Client: Which surface of the target does this antibody Fv cover? The target is thioredoxin H5 from Arabidopsis thaliana.

Target sequence: AGEGEVIACHTLEVWNEKVKDANESKKLIVIDFTASWCPPCRFIAPVFAEMAKKFTNVVFFKIDVDELQAVAQEFKVEAMPTFVFMKEGNIIDRVVGAAKDEINEKLMKHGGLVASA

Starting design: VH: QVQLQQSGPRLVRPSQTLSLTCAISGDSISSSKVFWSWIRQSPSRGLEWLGRTYLFLSWKNDYAVSVKSRITVNPDTSRNQFTLQLNSVTPEDTALYYCARMGSKKDDGYLGFDYWGQGTLVTVSS VL: QSALTQPASVSGSPGQSITISCTGTSSDVVFLDFVSWYQQHPDKAPKVLLYEVSKRPSGVSSRFSGSKSGNTASLTISGLQAEDQADYHCSSFTLSNEVVFGGGTKLTVL

The two are predicted to dock like this:
Amino acid sequence: AGEGEVIACHTLEVWNEKVKDANESKKLIVIDFTASWCPPCRFIAPVFAEMAKKFTNVVFFKIDVDELQAVAQEFKVEAMPTFVFMKEGNIIDRVVGAAKDEINEKLMKHGGLVASA
Amino acid sequence: QVQLQQSGPRLVRPSQTLSLTCAISGDSISSSKVFWSWIRQSPSRGLEWLGRTYLFLSWKNDYAVSVKSRITVNPDTSRNQFTLQLNSVTPEDTALYYCARMGSKKDDGYLGFDYWGQGTLVTVSS
Amino acid sequence: QSALTQPASVSGSPGQSITISCTGTSSDVVFLDFVSWYQQHPDKAPKVLLYEVSKRPSGVSSRFSGSKSGNTASLTISGLQAEDQADYHCSSFTLSNEVVFGGGTKLTVL
Repeated sequence: AGEGEVIACHTLEVWNEKVKDANESKKLIVIDFTASWCPPCRFIAPVFAEMAKKFTNVVFFKIDVDELQAVAQEFKVEAMPTFVFMKEGNIIDRVVGAAKDEINEKLMKHGGLVASA
Repeated sequence: QVQLQQSGPRLVRPSQTLSLTCAISGDSISSSKVFWSWIRQSPSRGLEWLGRTYLFLSWKNDYAVSVKSRITVNPDTSRNQFTLQLNSVTPEDTALYYCARMGSKKDDGYLGFDYWGQGTLVTVSS
Repeated sequence: QSALTQPASVSGSPGQSITISCTGTSSDVVFLDFVSWYQQHPDKAPKVLLYEVSKRPSGVSSRFSGSKSGNTASLTISGLQAEDQADYHCSSFTLSNEVVFGGGTKLTVL
């Protein structure tokens, strides 16, 4: 299951399957809601990928809001990028914008463990 | 062909509200992945983006930090136009005001400001 | 102070090539992958020449080309013509998705 990678979900079927598995594992989930029309989203994407390599006990997802508008609406995404933190089906936090330090703080707060290089 | 036609007063007194309208033809204000912006130009500051309105799930606005306490940009879907309101103006708000469209393409991002209004010179003076 | 820095003026002779630079300031960072360039003749609205660094809209001469290297985007005008005399502006997005413009460059054709 792509540990240390960002899982890109391009269809609703894949999203539903992957998020269900992740919630059942009881791991922290962080979802990057992104768009190709969003320059900060392109800036933060490699940073998010590096975070996935460091927080290996956290499931990292990426969703393009133009591909999965219904999912973005379900999570009440109103600006790009938005990072939603979820555990066991419950949204527990979010970060709006390409705020690297705030994302890292939330990962540490909710995830606990950091796997170094 | 997309055209943006501006209207509004050219003289505004200090402390009053500057109001401008941009009427759109050849496109819909509700087009997806399109930003409707106001930009102004003065000799001292050059081109300065003020803010935009756009439809993403619901109507959204983004405003430049320098003016966000005083600015409102509103869509008017029934008239296919959008407006600028800038409150509490001072002579420093004297500028040539433009409305502009920024379109986008999937996977390419944004096309830049591809259509501009004709410009409205607004003087803020007693 | 703009987050994008352009030279105040450049000049060239007909037939030559000239380059106008657009340099981002540091970590309050203008995202140079989305740099657009605009030409503005006196008393006219700006006209987009390039978007996303090097992409050219239909109807814009191939004499206008764009590139970026490091923290600097460049507009190159080849085969300089008298009608190229104008102001040139670069723009891009900030990390908060605001739009910023450079200070502009006056091009004089000698």

Consultant: It covers the loop around target Trp37, the helical stretch bearing Pro39, Pro40, Arg42 and Phe43, and a neighboring patch that includes Val65, Asp66, Gln73 and Met80. The structures are computed, so every effect on binding is a prediction, not a measurement. Numbering runs sequentially along each chain, without an antibody scheme. Binder residues carry a heavy-chain or light-chain label, and each step is compared with the parent, the best design so far.

Client: What comes of phenylalanine in place of heavy-chain Leu111, which has no consistent contact with the target?

Consultant: The ranking is essentially unchanged, and the parent stays. The ring reaches target Pro39 and Arg42, but that extra contact brings no evident benefit.

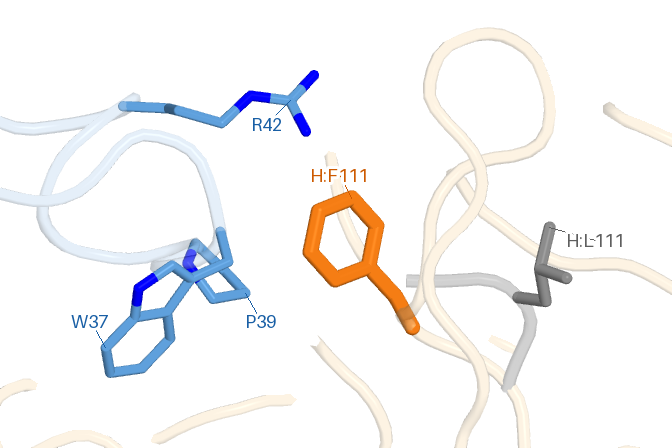
Phenylalanine (orange) in place of heavy-chain Leu111 (gray, overlaid on the new pose), with target Trp37, Pro39 and Arg42 (blue). Only one of the repeated predictions is pictured each time, with dashes for its possible hydrogen bonds; some don't hold up in repeat predictions, and the text doesn't count them.

Client: Heavy-chain Phe56 lies against target Trp37, Val65 and Met80, and light-chain Leu95 against target Phe43. What about histidine in place of each?

Consultant: That is a poorer predicted binder. The pose shifts: heavy-chain His56 meets target Trp37 and Asp66, while light-chain His95 hydrogen-bonds to the backbone of target Ala98. Other polar contacts form, but the salt bridge to target Arg42 breaks. Losing nonpolar cover over target Val65 and Met80 may be the cost, though neither mutation is isolated.

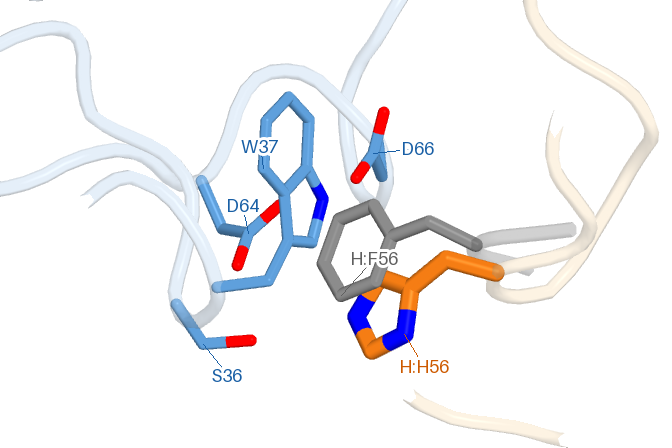
Histidine in place of heavy-chain Phe56, the old binder overlaid on the new pose, with target Trp37 and Asp66.

Client: And tyrosine in place of that same heavy-chain Phe56, with lysine in place of light-chain Asn97, which touches target Pro40?

Consultant: The pair ranks worse. No reliable pose emerges, so contacts cannot explain why. An added hydroxyl or charge might be awkward against these largely nonpolar surfaces.

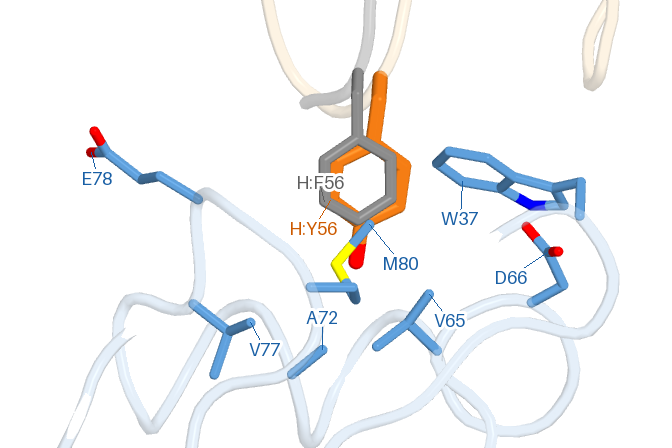
Tyrosine in place of heavy-chain Phe56, with target residues including Trp37, Val65 and Met80.

Client: What about valine alone in place of light-chain Leu95, the neighbor of target Phe43?

Consultant: It ranks about level and is not kept. In a shifted pose, valine rests on target Ala98 and forms a backbone-to-backbone hydrogen bond with it. The contacts gained and lost may roughly cancel.

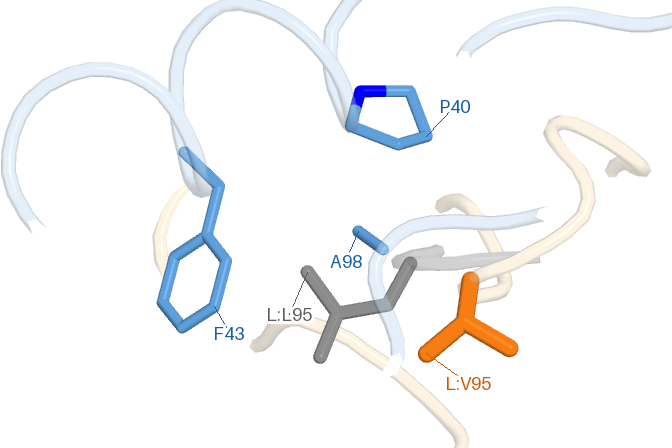
Valine in place of light-chain Leu95, with target Pro40, Phe43 and Ala98.

Client: Light-chain Glu52 forms a salt bridge with target Arg42. How does tyrosine fare in its place?

Consultant: There is no clear predicted change, so glutamate stays. Tyrosine hydrogen-bonds to the same arginine, suggesting that a neutral polar partner serves about as well as a charged one.

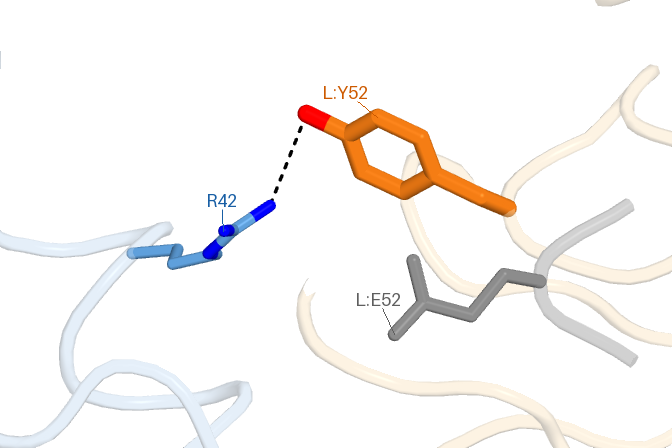
Tyrosine in place of light-chain Glu52, with target Arg42.

Client: Take asparagine in place of heavy-chain Phe56, on its nonpolar patch, and methionine in place of light-chain Phe34, which contacts target Pro39 and Arg42. What happens?

Consultant: This is expected to be a weaker binder. Its placement is too uncertain to read contacts from, although removing both rings plausibly costs packing. Each replacement of heavy-chain Phe56 has come with another mutation, so its importance remains an inference.

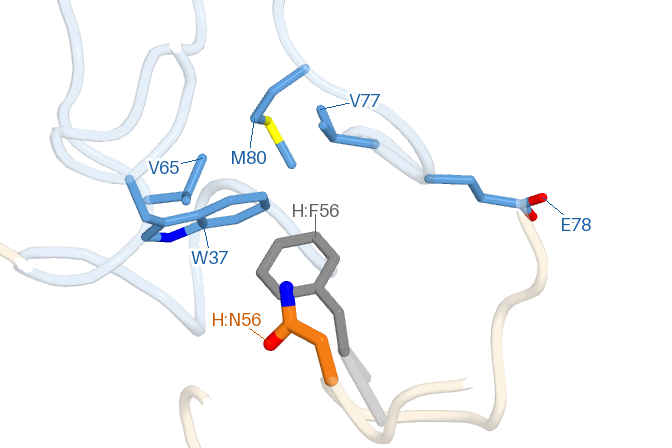
Asparagine in place of heavy-chain Phe56, laid onto the earlier pose, with target Trp37, Val65 and Met80.

Client: What of phenylalanine in place of both heavy-chain Leu57, which touches target Gln73, and heavy-chain Leu111, which lacks a steady partner?

Consultant: It is a predicted gain, and this becomes the parent. Heavy-chain Phe57 spreads across target Gln69, Ala72 and Gln73, and heavy-chain Lys33 gains a salt bridge to target Asp66. Heavy-chain Phe111 makes no lasting contact here and was neutral alone, which points to the broader ring at heavy-chain position 57 covering more of the target helix.

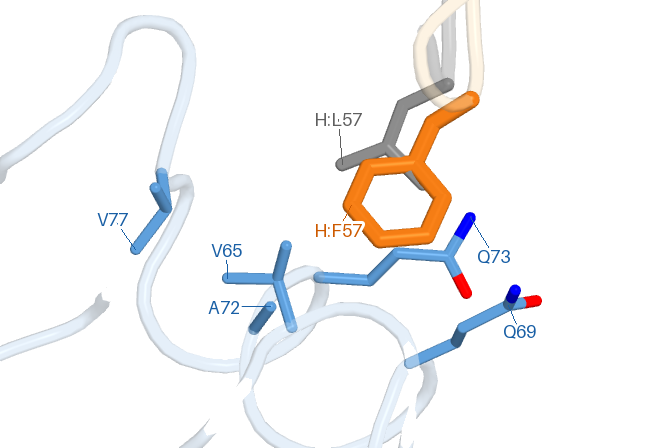
Phenylalanine in place of heavy-chain Leu57, with target Gln69, Ala72 and Gln73.

Client: In this parent, heavy-chain Tyr110 touches target Trp37 and Pro39 and hydrogen-bonds to the former's backbone. Light-chain Phe31 covers target Pro39, Pro40 and Phe43. What does leucine in place of each do?

Consultant: The result is superior by the score, and both mutations carry forward. Light-chain Leu31 keeps the same partners. Heavy-chain Leu110 only grazes target Arg42, but heavy-chain Phe111 now settles against target Trp37, Pro39 and Arg42. A smaller neighbor may give that ring room, though the credit cannot be divided.

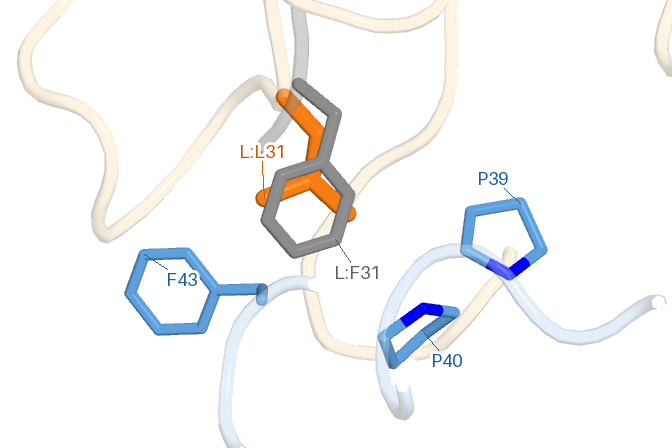
Leucine in place of light-chain Phe31, with target Pro39, Pro40 and Phe43.

Client: How about tyrosine in place of light-chain Phe93, which sits on target Pro39?

Consultant: It is roughly a tie, and the parent stands. The ring still meets target Pro39, so the hydroxyl seems tolerated. Heavy-chain Leu110 takes over target Trp37 and Pro39 from heavy-chain Phe111, and a salt bridge appears between heavy-chain Lys106 and target Glu67, without net benefit.

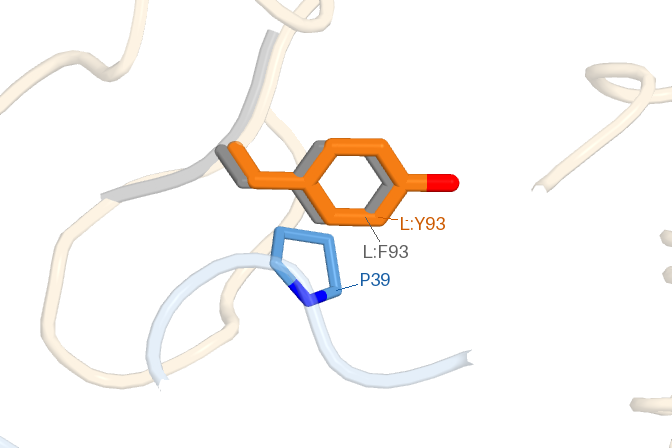
Tyrosine in place of light-chain Phe93, with target Pro39.

Client: And alanine in place of both heavy-chain Ser104, which touches target Trp37, and light-chain Val35, which has no regular target contact?

Consultant: The prediction hardly moves, and neither is retained. Neither alanine holds a contact with the target, so the serine's touch probably contributes little.

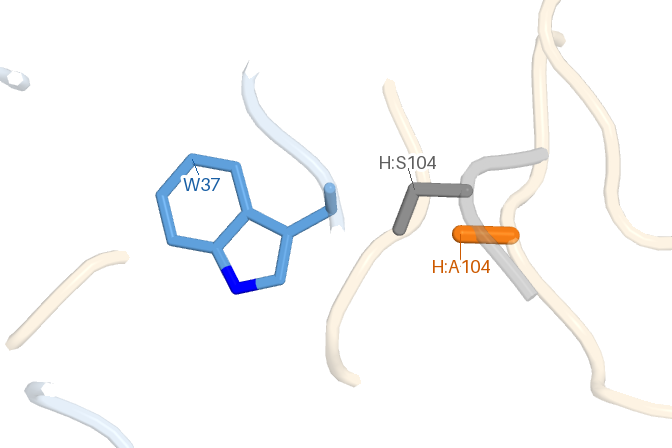
Alanine in place of heavy-chain Ser104, with target Trp37.

Client: Consider serine in place of heavy-chain Phe57, which spans target Gln69, Ala72 and Gln73, plus phenylalanine in place of light-chain Leu95, beside target Phe43.

Consultant: That brings a large predicted loss. Serine hydrogen-bonds to target Gln69, and light-chain Phe95 still meets target Phe43, but the pose shifts and heavy-chain Phe56 leaves target Glu78 and Met80. A hydrogen bond probably cannot replace the ring's broad packing, although the bulkier light-chain residue may also contribute.

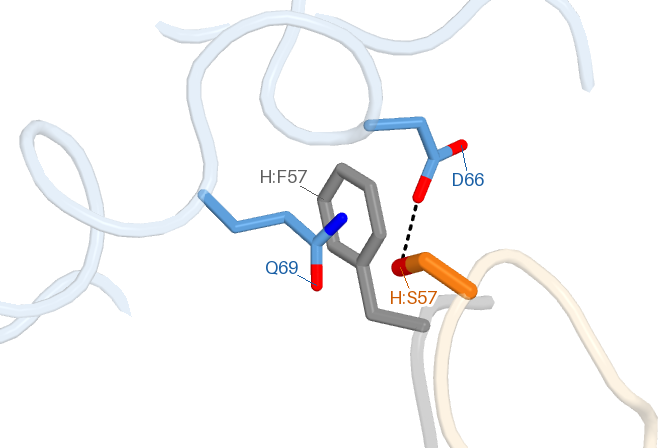
Serine in place of heavy-chain Phe57, the old binder overlaid on the new pose, with target Asp66 and Gln69.

Client: Light-chain Asn97 touches target Pro40. What happens with tryptophan in its place?

Consultant: The design is a better predicted binder and becomes the parent. The indole extends over target Trp37, Cys38, Pro39 and Pro40, while light-chain Val29 picks up target Phe43. This mutation stands alone, so it earns the credit, probably because a large, flat side chain covers nonpolar surface that asparagine cannot reach.

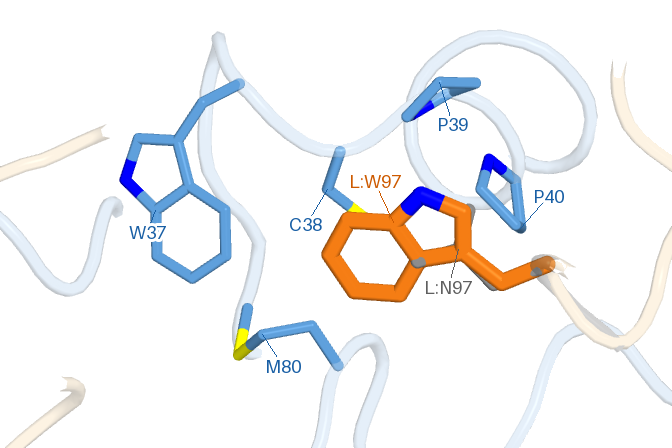
Tryptophan in place of light-chain Asn97, with target Trp37, Cys38, Pro39 and Pro40.

Client: What about glutamate in place of that light-chain Trp97, with leucine in place of heavy-chain Phe111, now against target Trp37 and Pro39?

Consultant: It is inferior by the score. Heavy-chain Leu111 keeps both partners, whereas light-chain Glu97 only brushes target Pro40 and Met80. The likelier cause is trading the indole's coverage for a charge beside nonpolar surface.

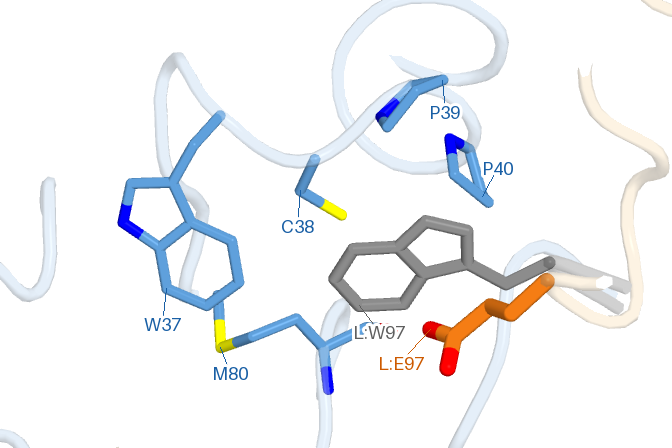
Glutamate in place of light-chain Trp97, with target Trp37, Pro39, Pro40 and Met80.

Client: How does arginine do in place of light-chain Phe93, the ring on target Pro39?

Consultant: It ranks far worse. Arginine still reaches that proline, and light-chain Trp97 gains a hydrogen bond to the backbone of target Met80. However, light-chain Val29 loses target Phe43, and light-chain Leu31 loses target Pro40. Since tyrosine was tolerated, this position seems to suit an aromatic ring, and partly burying a charge may be costly.

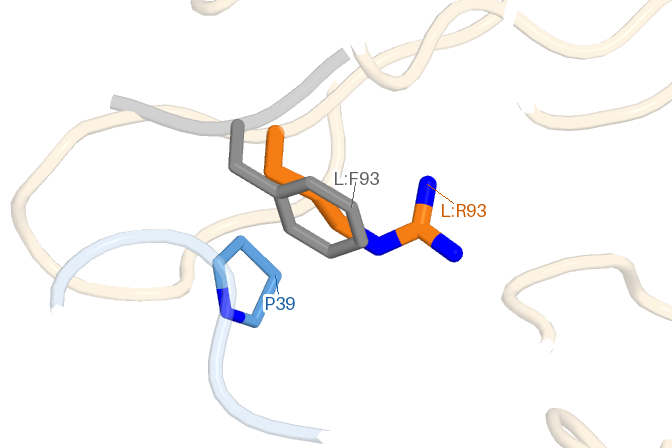
Arginine in place of light-chain Phe93, with target Pro39.

Client: The next step puts threonine in place of heavy-chain Phe57, on its target helix, and tyrosine in place of light-chain Phe34, on target Pro39 and Arg42. What is predicted?

Consultant: A much weaker binder is expected. Light-chain Tyr34 retains its partners, but heavy-chain Thr57 reaches only target Gln69, and heavy-chain Phe111 and light-chain Val29 lose their contacts. Reduced coverage of the helix is again a plausible cause, though the tyrosine is not cleared.

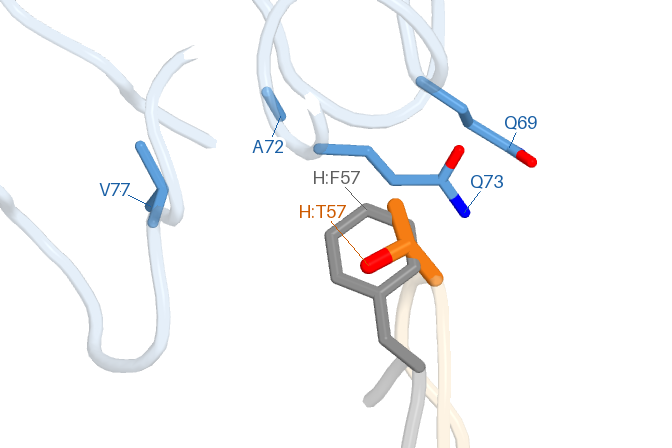
Threonine in place of heavy-chain Phe57, with target Gln69, Ala72, Gln73 and Val77.

Client: Heavy-chain Lys33 leans on target Trp37 and pairs with target Asp66. What about glycine in its place, with asparagine in place of light-chain Trp97, which covers target Trp37 through Pro40?

Consultant: Together they give a predicted loss. Glycine makes no stable contact, and asparagine touches only target Pro40. Undoing the favorable tryptophan could explain this by itself, so the salt bridge's worth remains unclear.

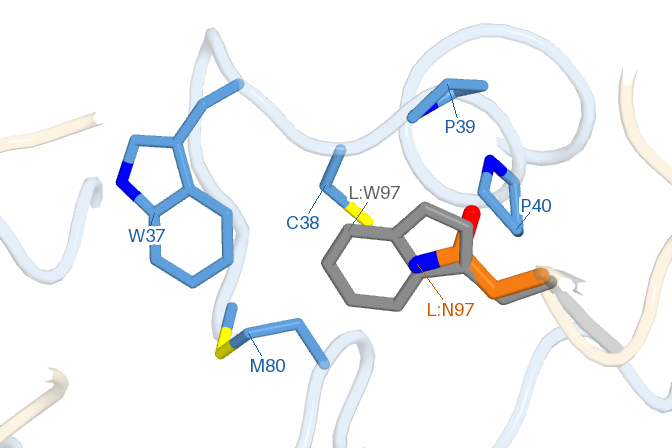
Asparagine in place of light-chain Trp97, with target Trp37, Cys38, Pro39 and Pro40.

Client: And glutamate in place of heavy-chain Phe35, which rests on target Trp37, with asparagine in place of heavy-chain Phe57, over target Gln69, Ala72 and Gln73?

Consultant: That variant is a poorer predicted binder. Glutamate just skims target Trp37, and asparagine has only marginal contact with target Gln73 and Val77. Both mutations exchange aromatic packing for a smaller polar group, and either could be responsible.

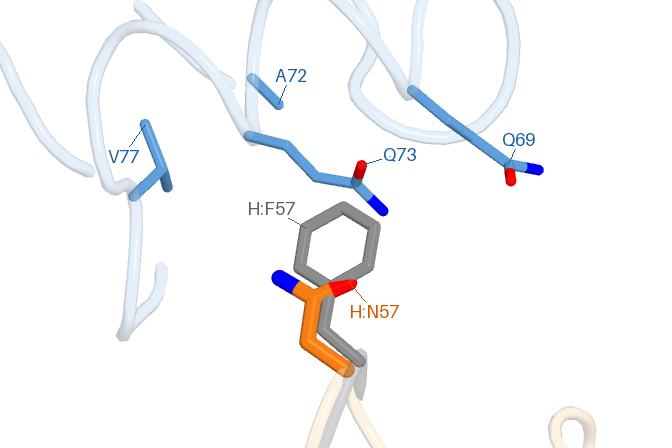
Asparagine in place of heavy-chain Phe57, with target Gln69, Ala72, Gln73 and Val77.

Client: Which design comes out best overall?

Consultant: The parent established by light-chain Trp97, which also carries heavy-chain Phe57, Leu110 and Phe111 and light-chain Leu31. It ranks far better than the start, and its interface is modeled with confidence.

Final design: VH: QVQLQQSGPRLVRPSQTLSLTCAISGDSISSSKVFWSWIRQSPSRGLEWLGRTYLFFSWKNDYAVSVKSRITVNPDTSRNQFTLQLNSVTPEDTALYYCARMGSKKDDGLFGFDYWGQGTLVTVSS VL: QSALTQPASVSGSPGQSITISCTGTSSDVVLLDFVSWYQQHPDKAPKVLLYEVSKRPSGVSSRFSGSKSGNTASLTISGLQAEDQADYHCSSFTLSWEVVFGGGTKLTVL

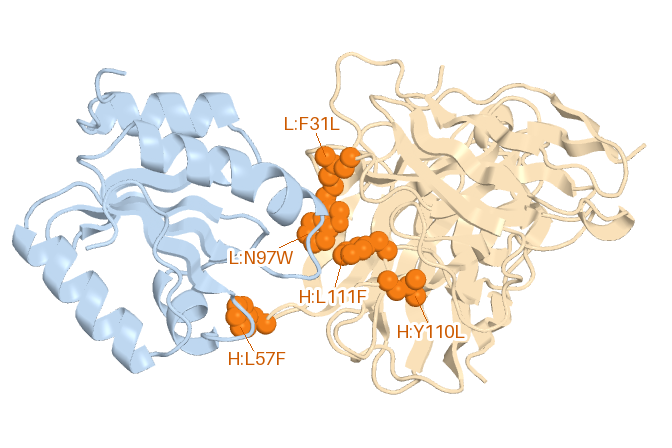
The whole final complex, with the target pale blue, the binder pale orange and side chains that differ from the start as orange spheres.

Client: So what does this target want from a binder?

Consultant: The predictions favor broad nonpolar coverage from target Trp37 through Pro40, together with a ring across target Gln69, Ala72 and Gln73. Light-chain Trp97 is the clearest case for the first, and heavy-chain Phe57 supplies the second. They also favor an aromatic at light-chain position 93 against target Pro39. On evidence from paired mutations only, they support keeping heavy-chain Phe35 and Phe56 around target Trp37.

Bigger is not always favored: leucines at heavy-chain position 110 and light-chain position 31 together outrank the original rings. There is latitude at light-chain position 52, where glutamate or tyrosine can partner target Arg42, and at light-chain position 95, where leucine or valine serves. The predictions disfavor small polar or charged side chains at the main aromatic positions, even when new hydrogen bonds appear.